# Mutating an antibody Fv against KLLA0E24663p

Our target was KLLA0E24663p, from Kluyveromyces: MGNTKDLNQLRRKLPTVKTFSHDKIKTTIYVKSSSPYISVVKRTNRFLSNLHRRKSEYITLLGMGKAVFKTLSVAAHFNTMGDYKVDILTKTLDVLDEVFADDGKDEDGNEVSTEDRETELTKRTLSGVEVRISPV

Our starting Fv, with each chain numbered sequentially, was: VH: QVQLVQSGAEVKKPGASVKVSCKASGYTLTSHWLSWVRQAPGQGLEWMGVILTGNLRLYAQKLQGRVTMTTDTSTSTAYMELRSLRSDDTAVYYCARYDDYRLDVWGQGTTVTVSS VL: DIQMTQSPSSLSASVGDRVTITCRASEDIDKELSWYQQKPGKAPKLLIYAASTLQTGVPSRFSGSGSGTDFTLTISSLQPEDFATYYCQQDVSLPTFGQGTKLEIK

Predicted structure:
């Protein structure tokens, strides 16, 4: 990999751990670092209220990287209520970053539009937490 | 004033266990997250785990299965137990309180020496 | 895992000097960085949090700056009590600490 490429300029993050089952989609919350705490709590309540319609016995919060402390704070909130069983464990996930593989300039030095930029996938490992919440 | 006071130094043989205490005063122990951090001789700081509000526990992955962190609210004391000790567990062990995601108050440290 | 790399690992300076210590994170941590001071045989003491906010009781000669991946701790005029080891720590995720920077009297 040459040093002339803009390999650290992120276009988008692509999660590699994604399950397709309908019930898994409806019982798993991927906590974003940008999401407000109260929004995560409200969404968690909504998933819990609908849990009886699903095959899963618990909902899952995934908090990776920057989202870890927010995810733990939500877990503590539900555990303190006493109506829920909360389990937490450390999680490691591989993620794929789509990064620009060019310098963003054409041969004349002009800016190249984003859709014309070269990209490549790079793999990195994220540490985080998985929280499982179920009614007692 | 907020204060964390830890138990005294310990000398252990490989394979043994150690349980370090951390007594809180000046605040309610369970109102804040409490972390344990260790420091091997001449080395930097290593996070070991945290006890959250609601008594949830999260441990550093390399210590999973060897560490247990507990609290006794009646004595305002937190405990960290490390089992199956190895020589590379020799370190000073600190308890430290979270306030707004920062470790603002630390115990004085407990030296644990593991030697044959 | 977010690696924190400090530079330099040690330095010598005189009372009155201005000292700068740097810390680089392996990924963007926004402003979620703390600085600690540790003297021999003592627990770390929180100096700065959120990259630039002084903890209560910390002298104003200490300052912090940076965001993203590059951060600095500056001591504007060293005092005898400032000779210690300094650690950075990201607190955006599961905590990791820099390896430390030992500041010694010249």
């Amino acid at each position: 990999m040459g040093n002339t490429k803009d390999l650290n300029q992120l276009r988008r993050k692509l999660p590699t751990v994604k399950t397709f089952s309908h019930d898994k989609i409806k019982t798993t919350i991927y906590v974003k670092s940008s999401s407000p705490y109260i929004s995560v709590v409200k969404r968690t309540n909504r998933f819990l209220s609908n849990l009886h319609r699903r095959k899963s016995e618990y909902i899952t919060l995934l908090g990776m990287g920057k989202a870890v402390f927010k995810t733990l704070s939500v877990a503590a909130h539900f555990n303190t209520m006493g109506d829920y069983k909360v389990d937490i464990l450390t999680k490691t996930l591989d993620v794929l970053d789509e990064v620009f593989a060019d310098d963003g300039k054409d041969e004349d030095g002009n800016e190249v539009s984003t859709e014309d930029r070269e990209t490549e996938l790079t793999k990195r490992t994220l540490s985080g937490v998985e929280v499982r919440i179920s009614p007692v | 004033q907020v204060q964390l006071v830890q138990s005294g130094a310990e000398v252990k043989k490989p394979g043994a266990s150690v349980k370090v205490s951390c007594k809180a005063s000046g605040y309610t122990l369970t109102s804040h997250w409490l972390s344990w951090v260790r420091q091997a001789p001449g080395q930097g700081l290593e996070w070991m785990g945290v006890i959250l509000t609601g008594n949830l526990r999260l441990y550093a992955q390399k210590l999973q299965g060897r560490v247990t962190m507990t609290t006794d609210t009646s004595t305002s004391t937190a405990y960290m137990e490390l089992r199956s000790l190895r020589s590379d567990d020799t370190a000073v062990y600190y308890c430290a309180r979270y306030d707004d995601y920062r470790l603002d108050v630390w115990g004085q440290g407990t030296t644990v020496t593991v030697s044959s | 895992d977010i690696q924190m790399t400090q530079s330099p690992s040690s330095l010598s300076a005189s009372v009155g000097d201005r000292v700068t210590i740097t810390c680089r994170a392996s990924e963007d941590i926004d402003k979620e960085l703390s600085w600690y001071q540790q003297k021999p045989g003592k627990a770390p003491k929180l100096l700065i949090y959120a990259a630039s906010t002084l903890q209560t009781g910390v002298p104003s000669r200490f300052s912090g700056s940076g965001s993203g991946t590059d951060f600095t701790l500056t001591i504007s005029s060293l005092q005898p009590e400032d000779f210690a080891t300094y650690y950075c720590q990201q607190d955006v995720s599961l905590p990791t600490f820099g390896q430390g920077t030992k500041l010694e009297i010249k």

All structures and binding changes here were computed rather than measured.

## Trial 1: light p.Val92Asp

We began in CDR-L3, where light Val92, resting against target Lys66, became aspartate. The change hurt predicted binding badly, so the starting design remained the incumbent. No reliable binding pose emerged. An acid beside a lysine might have formed a salt bridge, and we had no contacts to explain the loss.

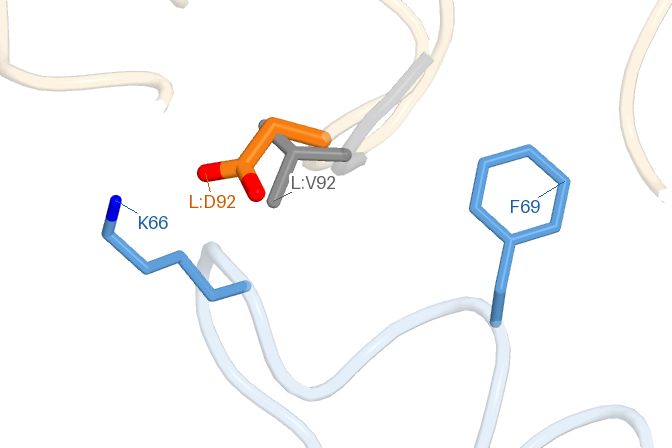
Light p.Val92Asp with target Lys66 and Phe69, showing the old side chain in gray, the new in orange and target residues in blue. Only one of the repeated predictions is pictured each time, with dashes for its possible hydrogen bonds; the discussion ignores those that don't recur across predictions.

## Trial 2: light p.Val92Gln

Next, the same valine beside target Lys66 became glutamine. What this did, basically, was leave predicted binding about as it was, and the incumbent stayed. Glutamine also lay against Lys66, so a neutral polar side chain could apparently do the valine's job.

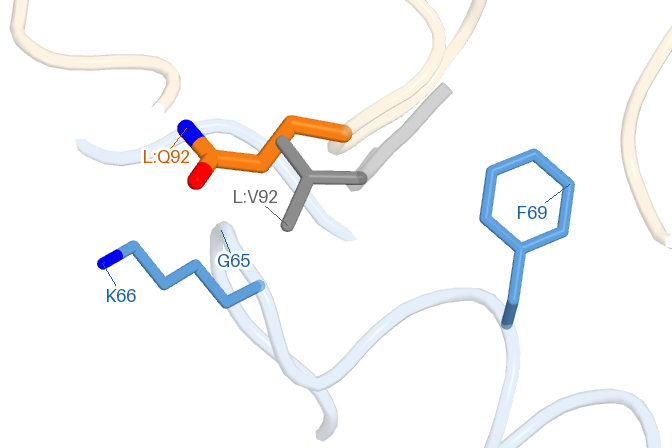
Light p.Val92Gln with target Gly65, Lys66 and Phe69.

## Trial 3: heavy p.Tyr101Arg

In CDR-H3, heavy Tyr101 touched target Phe69 and hydrogen-bonded to target Ser73. The change was to arginine. Its effect on the binder's predicted hold? Tighter, giving us a new incumbent. Arginine kept the Phe69 contact without the hydrogen bond. Perhaps its positive charge interacted favorably with the aromatic ring.

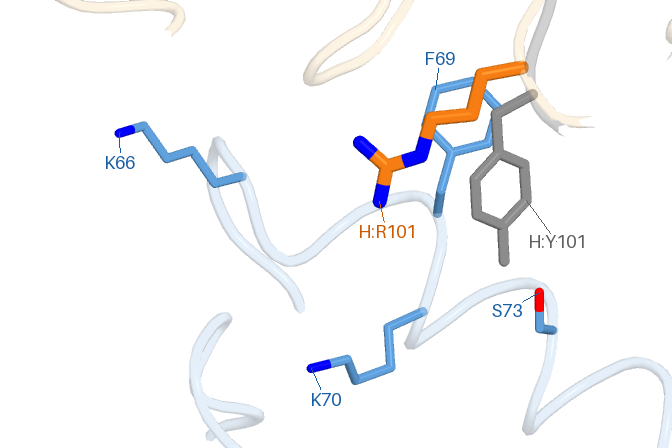
Heavy p.Tyr101Arg with target Lys66, Phe69, Lys70 and Ser73.

## Trial 4: light p.Glu27Ile

Light Glu27, in CDR-L1, now only grazed target Arg124 and Leu126. Its mutation to isoleucine came out as roughly neutral for predicted affinity and was not kept. Isoleucine made no lasting contact, while light Asp28 gained a backbone hydrogen bond to target Lys66 and light Ser93 met target Val68. The glutamate had probably contributed little.

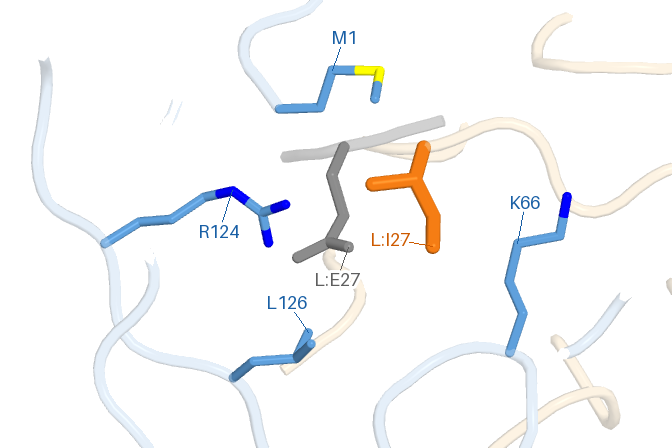
Light p.Glu27Ile with target Lys66, Arg124 and Leu126.

## Trial 5: heavy p.Leu52Thr

In CDR-H2, heavy Leu52 leaned on Leu72 in the target's helix, and it became threonine. So, this variant versus the incumbent: the variant was predicted to bind far more weakly, and was dropped. It could not be placed on the target with confidence. Possibly the shorter, more polar threonine left a hydrophobic patch poorly covered.

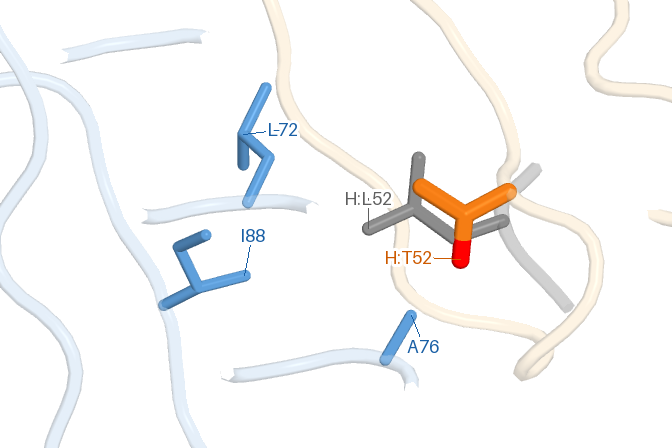
Heavy p.Leu52Thr with target Leu72, Ala76 and Ile88.

## Trial 6: heavy p.Leu58Ala

Heavy Leu58, also in CDR-H2, reached from target Leu72 to the target's strand residues Ile88, Leu89, Thr90 and Val129. With alanine introduced, predicted affinity rose, and the variant became the incumbent. Alanine touched only Ile88. The lost contacts did not explain the gain, though the leucine may have been crowding the strands.

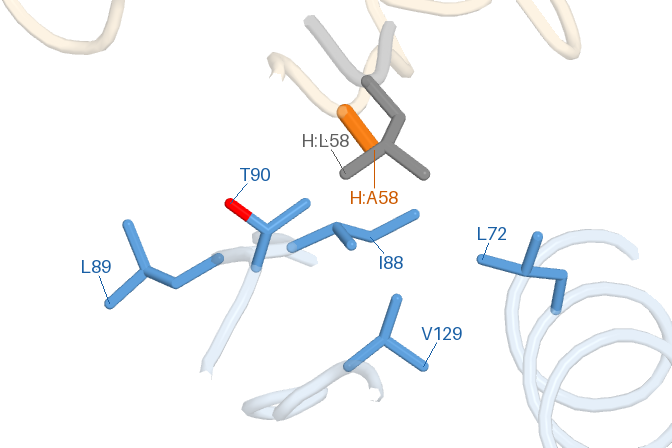
Heavy p.Leu58Ala with target Leu72, Ile88, Leu89, Thr90 and Val129.

## Trial 7: heavy p.Trp33Leu and light p.Asp28Gln

Here two mutations came together. Heavy Trp33, in CDR-H1, lay against target Phe69 and Leu72 and became leucine. Light Asp28, in CDR-L1, had a backbone hydrogen bond to target Lys66 and became glutamine. The pair hurt predicted binding and was discarded.

Heavy Leu33 kept only Phe69, and light Gln28 had no stable contact. Elsewhere, heavy Leu56 reached target Ala76 and light Asp30 formed a salt bridge with target Lys66. Losing the broad tryptophan ring was a plausible cause, but we could not separate the two mutations.

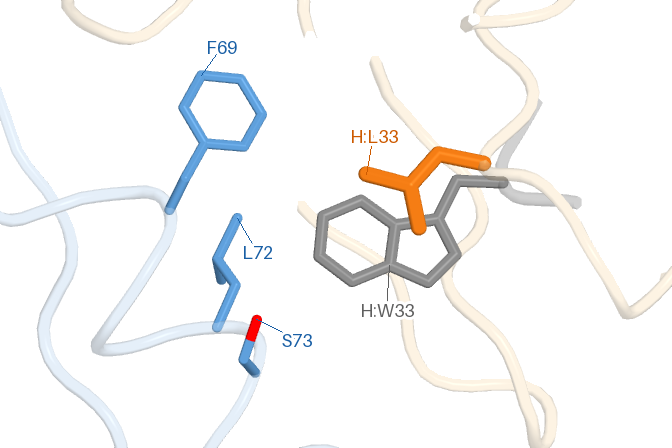
Heavy p.Trp33Leu with target Phe69, Leu72 and Ser73.

## Trial 8: light p.Ser93Pro

Light Ser93, in CDR-L3, sat against target Gly65 and hydrogen-bonded to its backbone. What proline did here, basically, was reduce predicted binding, so serine stayed. Proline touched target Val68, Phe69 and Leu72 instead. Leaving Gly65, or constraining the binder's loop with a rigid ring, may have cost more than those hydrophobic contacts returned.

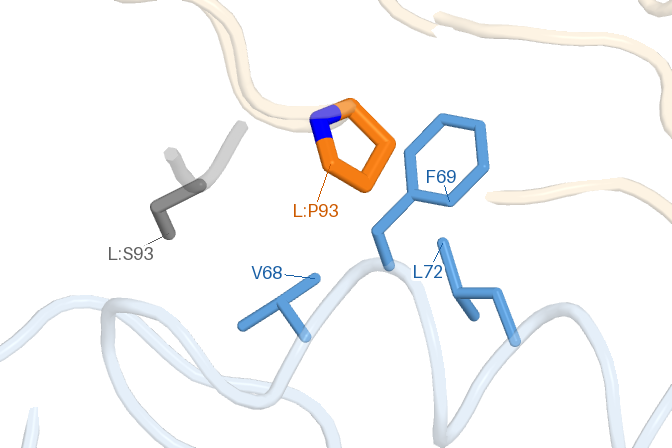
Light p.Ser93Pro, with the old binder laid onto the new pose, beside target Val68, Phe69 and Leu72.

## Trial 9: light p.Leu94Lys

Next door, light Leu94 nestled against target Val68 and Thr90. The change was to lysine, and the predicted hold became much looser, leaving the incumbent in place. There was no trustworthy pose to inspect, but burying a charge against a largely nonpolar surface would probably have been costly.

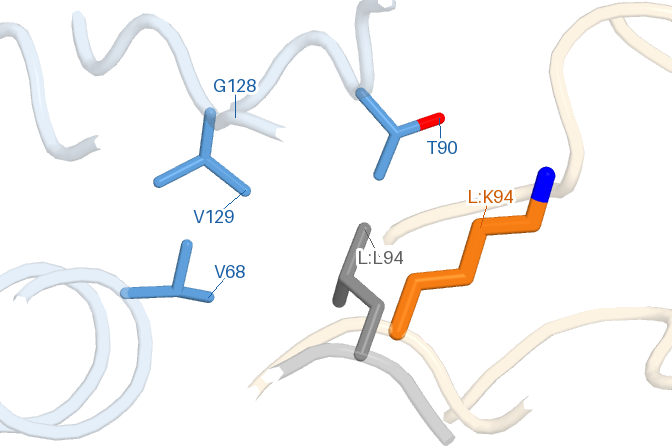
Light p.Leu94Lys with target Val68, Thr90, Gly128 and Val129.

## Trial 10: heavy p.Arg57Ala and light p.Val92Asp

Heavy Arg57, in CDR-H2, just brushed target Ile88 and became alanine, while light Val92, against target Lys66, again became aspartate. The computed verdict on the pair was affinity-enhancing, and both mutations entered the incumbent.

Heavy Ala57 still only brushed Ile88, whereas light Asp92 kept the Lys66 contact and added a salt bridge. Light Asp30 also paired with that lysine, heavy Thr53 gained a backbone hydrogen bond to target Asn79, and heavy Gln64 met target Leu89.

Remember that this aspartate had fared badly in the starting design. Now heavy positions 57, 58 and 101 all differed, so its effect seemed to depend on context. The salt bridges may have helped, but neither new mutation could take the credit alone.

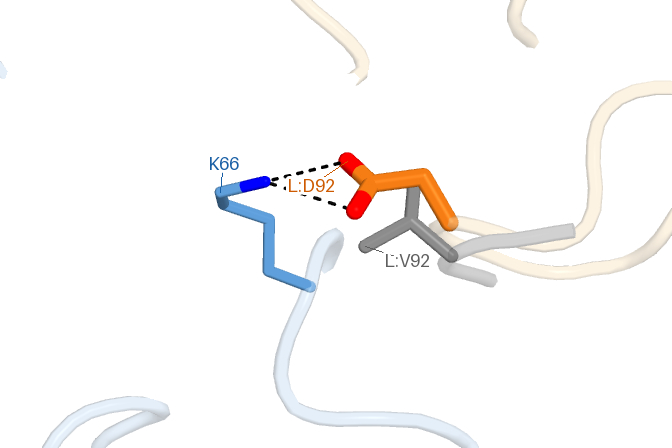
Light p.Val92Asp with target Lys66.

## Trial 11: heavy p.Leu56Ile and light p.Asp28Glu

Heavy Leu56, in CDR-H2, contacted target Ala75, Asn79, Val86 and Ile88 and became isoleucine. Light Asp28, by now only skimming target Lys66, became glutamate. So, variant versus incumbent: they were predicted to bind about equally, and the incumbent stayed. Isoleucine kept the same partners, and glutamate made a backbone hydrogen bond and a salt bridge with Lys66. Already paired with acids, that lysine perhaps had little more to offer.

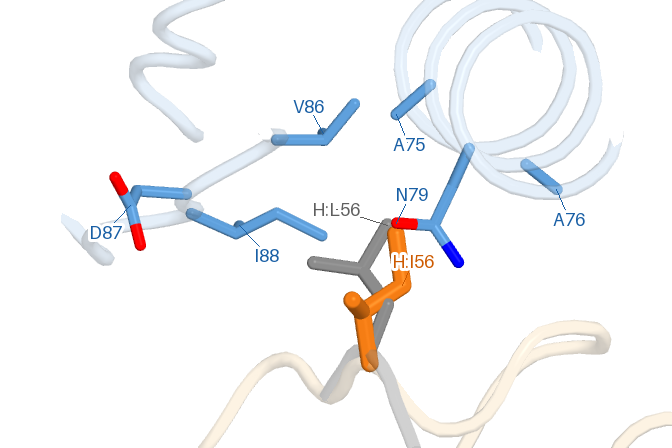
Heavy p.Leu56Ile with target Ala75, Asn79, Val86 and Ile88.

## Trial 12: light p.Thr53Ser

Light Thr53, in CDR-L2, had no persistent contact with the target. With serine introduced, predicted affinity held about steady, and threonine was retained. Serine found no partner either, so the missing methyl group was probably too remote to matter.

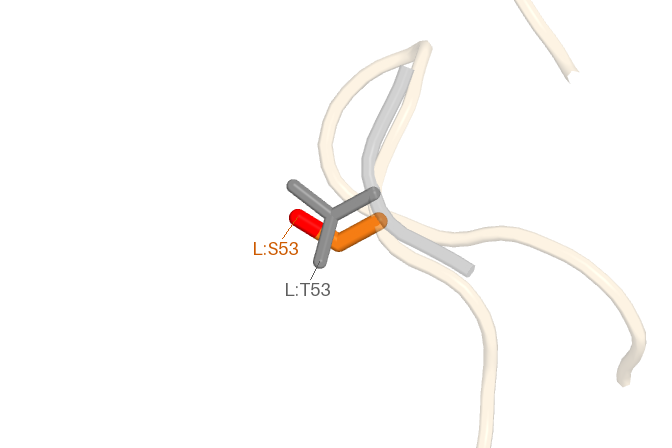
Light p.Thr53Ser, with no target residue close enough to be drawn.

## Trial 13: light p.Asp91Trp

Light Asp91, in CDR-L3, rested on target Phe69 and became tryptophan. The change was essentially neutral for predicted binding and was not carried forward. The large ring touched the same phenylalanine and nothing new, which suggested that extra bulk had little use here.

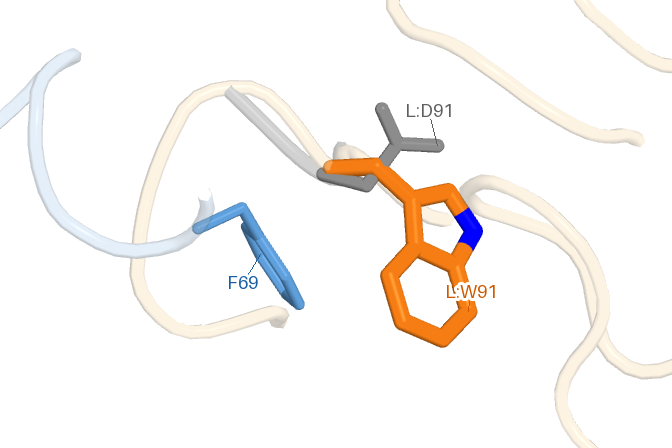
Light p.Asp91Trp with target Phe69.

## Trial 14: light p.Glu27His

In this incumbent, light Glu27 formed a salt bridge with target Arg124. What histidine did in its place, basically, was leave modelled binding much as it was, so glutamate stayed. Histidine only grazed target Arg124 and Thr125. Together with the earlier isoleucine, this suggested a dispensable charge pair, perhaps weakened by exposure to water.

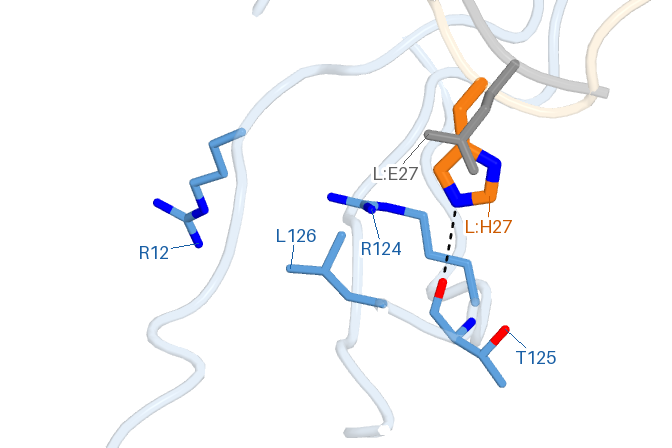
Light p.Glu27His with target Arg12, Arg124, Thr125 and Leu126.

## Trial 15: light p.Asp30Glu

Light Asp30, in CDR-L1, was salt-bridged to target Lys66. The change was to glutamate. The predicted hold? Not appreciably tighter or looser, and the incumbent stood. The bridge survived, presumably because a flexible lysine could accommodate either length of acid.

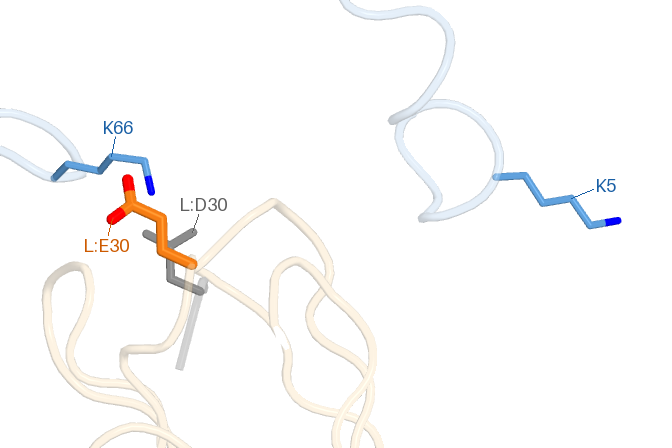
Light p.Asp30Glu with target Lys5 and Lys66.

## Trial 16: light p.Ser93His

Light Ser93, still touching target Gly65 and hydrogen-bonded to its backbone, became histidine. So, against the incumbent, the variant was expected to bind about the same, and it was set aside. Histidine lost the hydrogen bond but lay against target Gly65 and Lys66, while light Asp91 lost contact with target Phe69. Proline's earlier penalty therefore probably involved more than a missing hydrogen bond.

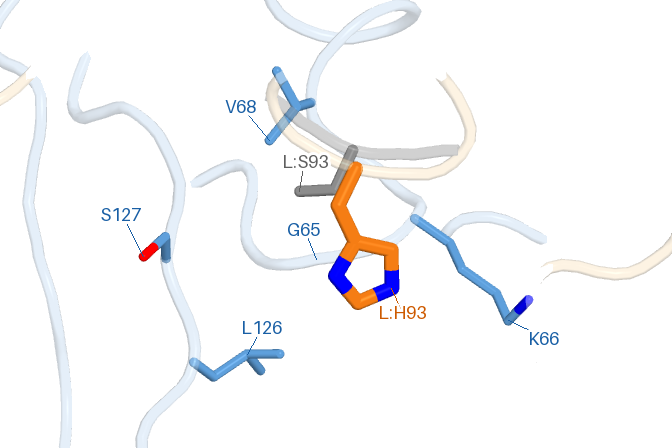
Light p.Ser93His with target Gly65, Lys66 and Val68.

## Trial 17: light p.Asp91Val

Light Asp91, against target Phe69, this time became valine. Variant versus incumbent: predicted binding was about level, and aspartate remained. Valine touched Phe69 too. With acidic, aromatic and branched side chains faring alike, this position appeared permissive.

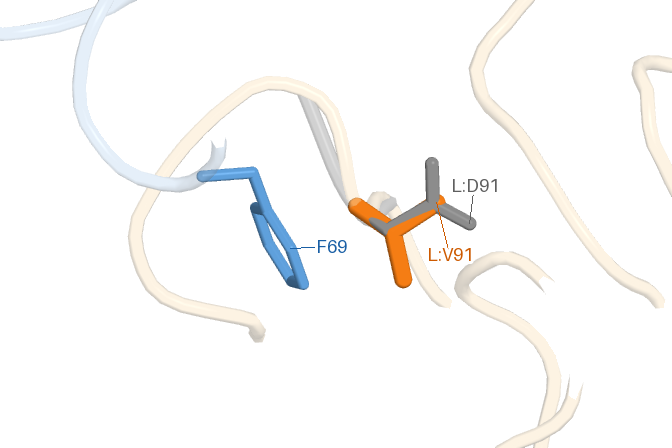
Light p.Asp91Val with target Phe69.

## Heavy p.Arg57Ala, p.Leu58Ala and p.Tyr101Arg with light p.Val92Asp

The best design was the incumbent from trial 10, carrying these four mutations. It had a confidently modelled interface and was predicted to bind far better than the start.

Its sequence was: VH: QVQLVQSGAEVKKPGASVKVSCKASGYTLTSHWLSWVRQAPGQGLEWMGVILTGNLAAYAQKLQGRVTMTTDTSTSTAYMELRSLRSDDTAVYYCARYDDRRLDVWGQGTTVTVSS VL: DIQMTQSPSSLSASVGDRVTITCRASEDIDKELSWYQQKPGKAPKLLIYAASTLQTGVPSRFSGSGSGTDFTLTISSLQPEDFATYYCQQDDSLPTFGQGTKLEIK

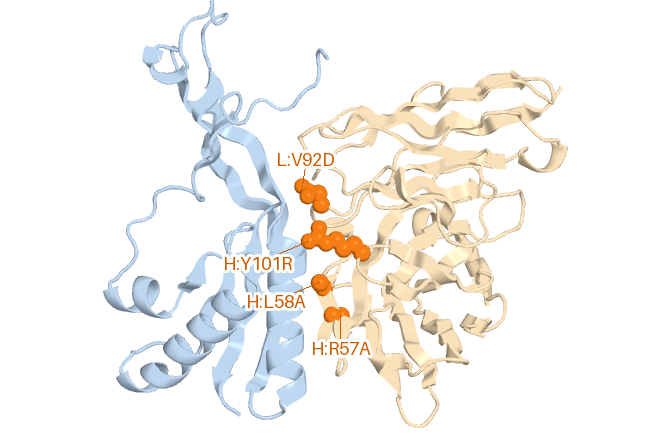
The whole final complex, with the target pale blue, the binder pale orange and side chains that differ from the start as orange spheres.

So what did this target want? The predictions favored hydrophobic cover for its helix, with leucine at heavy 52 against target Leu72, leucine at light 94 against target Val68, and probably tryptophan at heavy 33 over target Phe69 and Leu72. Leucine or isoleucine at heavy 56 spanned helix and strand. They preferred arginine to tyrosine at heavy 101, beside Phe69, and small alanine to leucine at heavy 58, facing the strands.

Around target Lys66, they favored a design with acids at light 30 and 92, although light Asp92 succeeded only alongside heavy Ala57, Ala58 and Arg101. Light 27, 53 and 91 tolerated the substitutions tried. What the predictions advised against was a short polar residue at heavy 52, a positive charge at light 94, proline at light 93, and shrinking heavy Trp33 while also neutralizing light Asp28.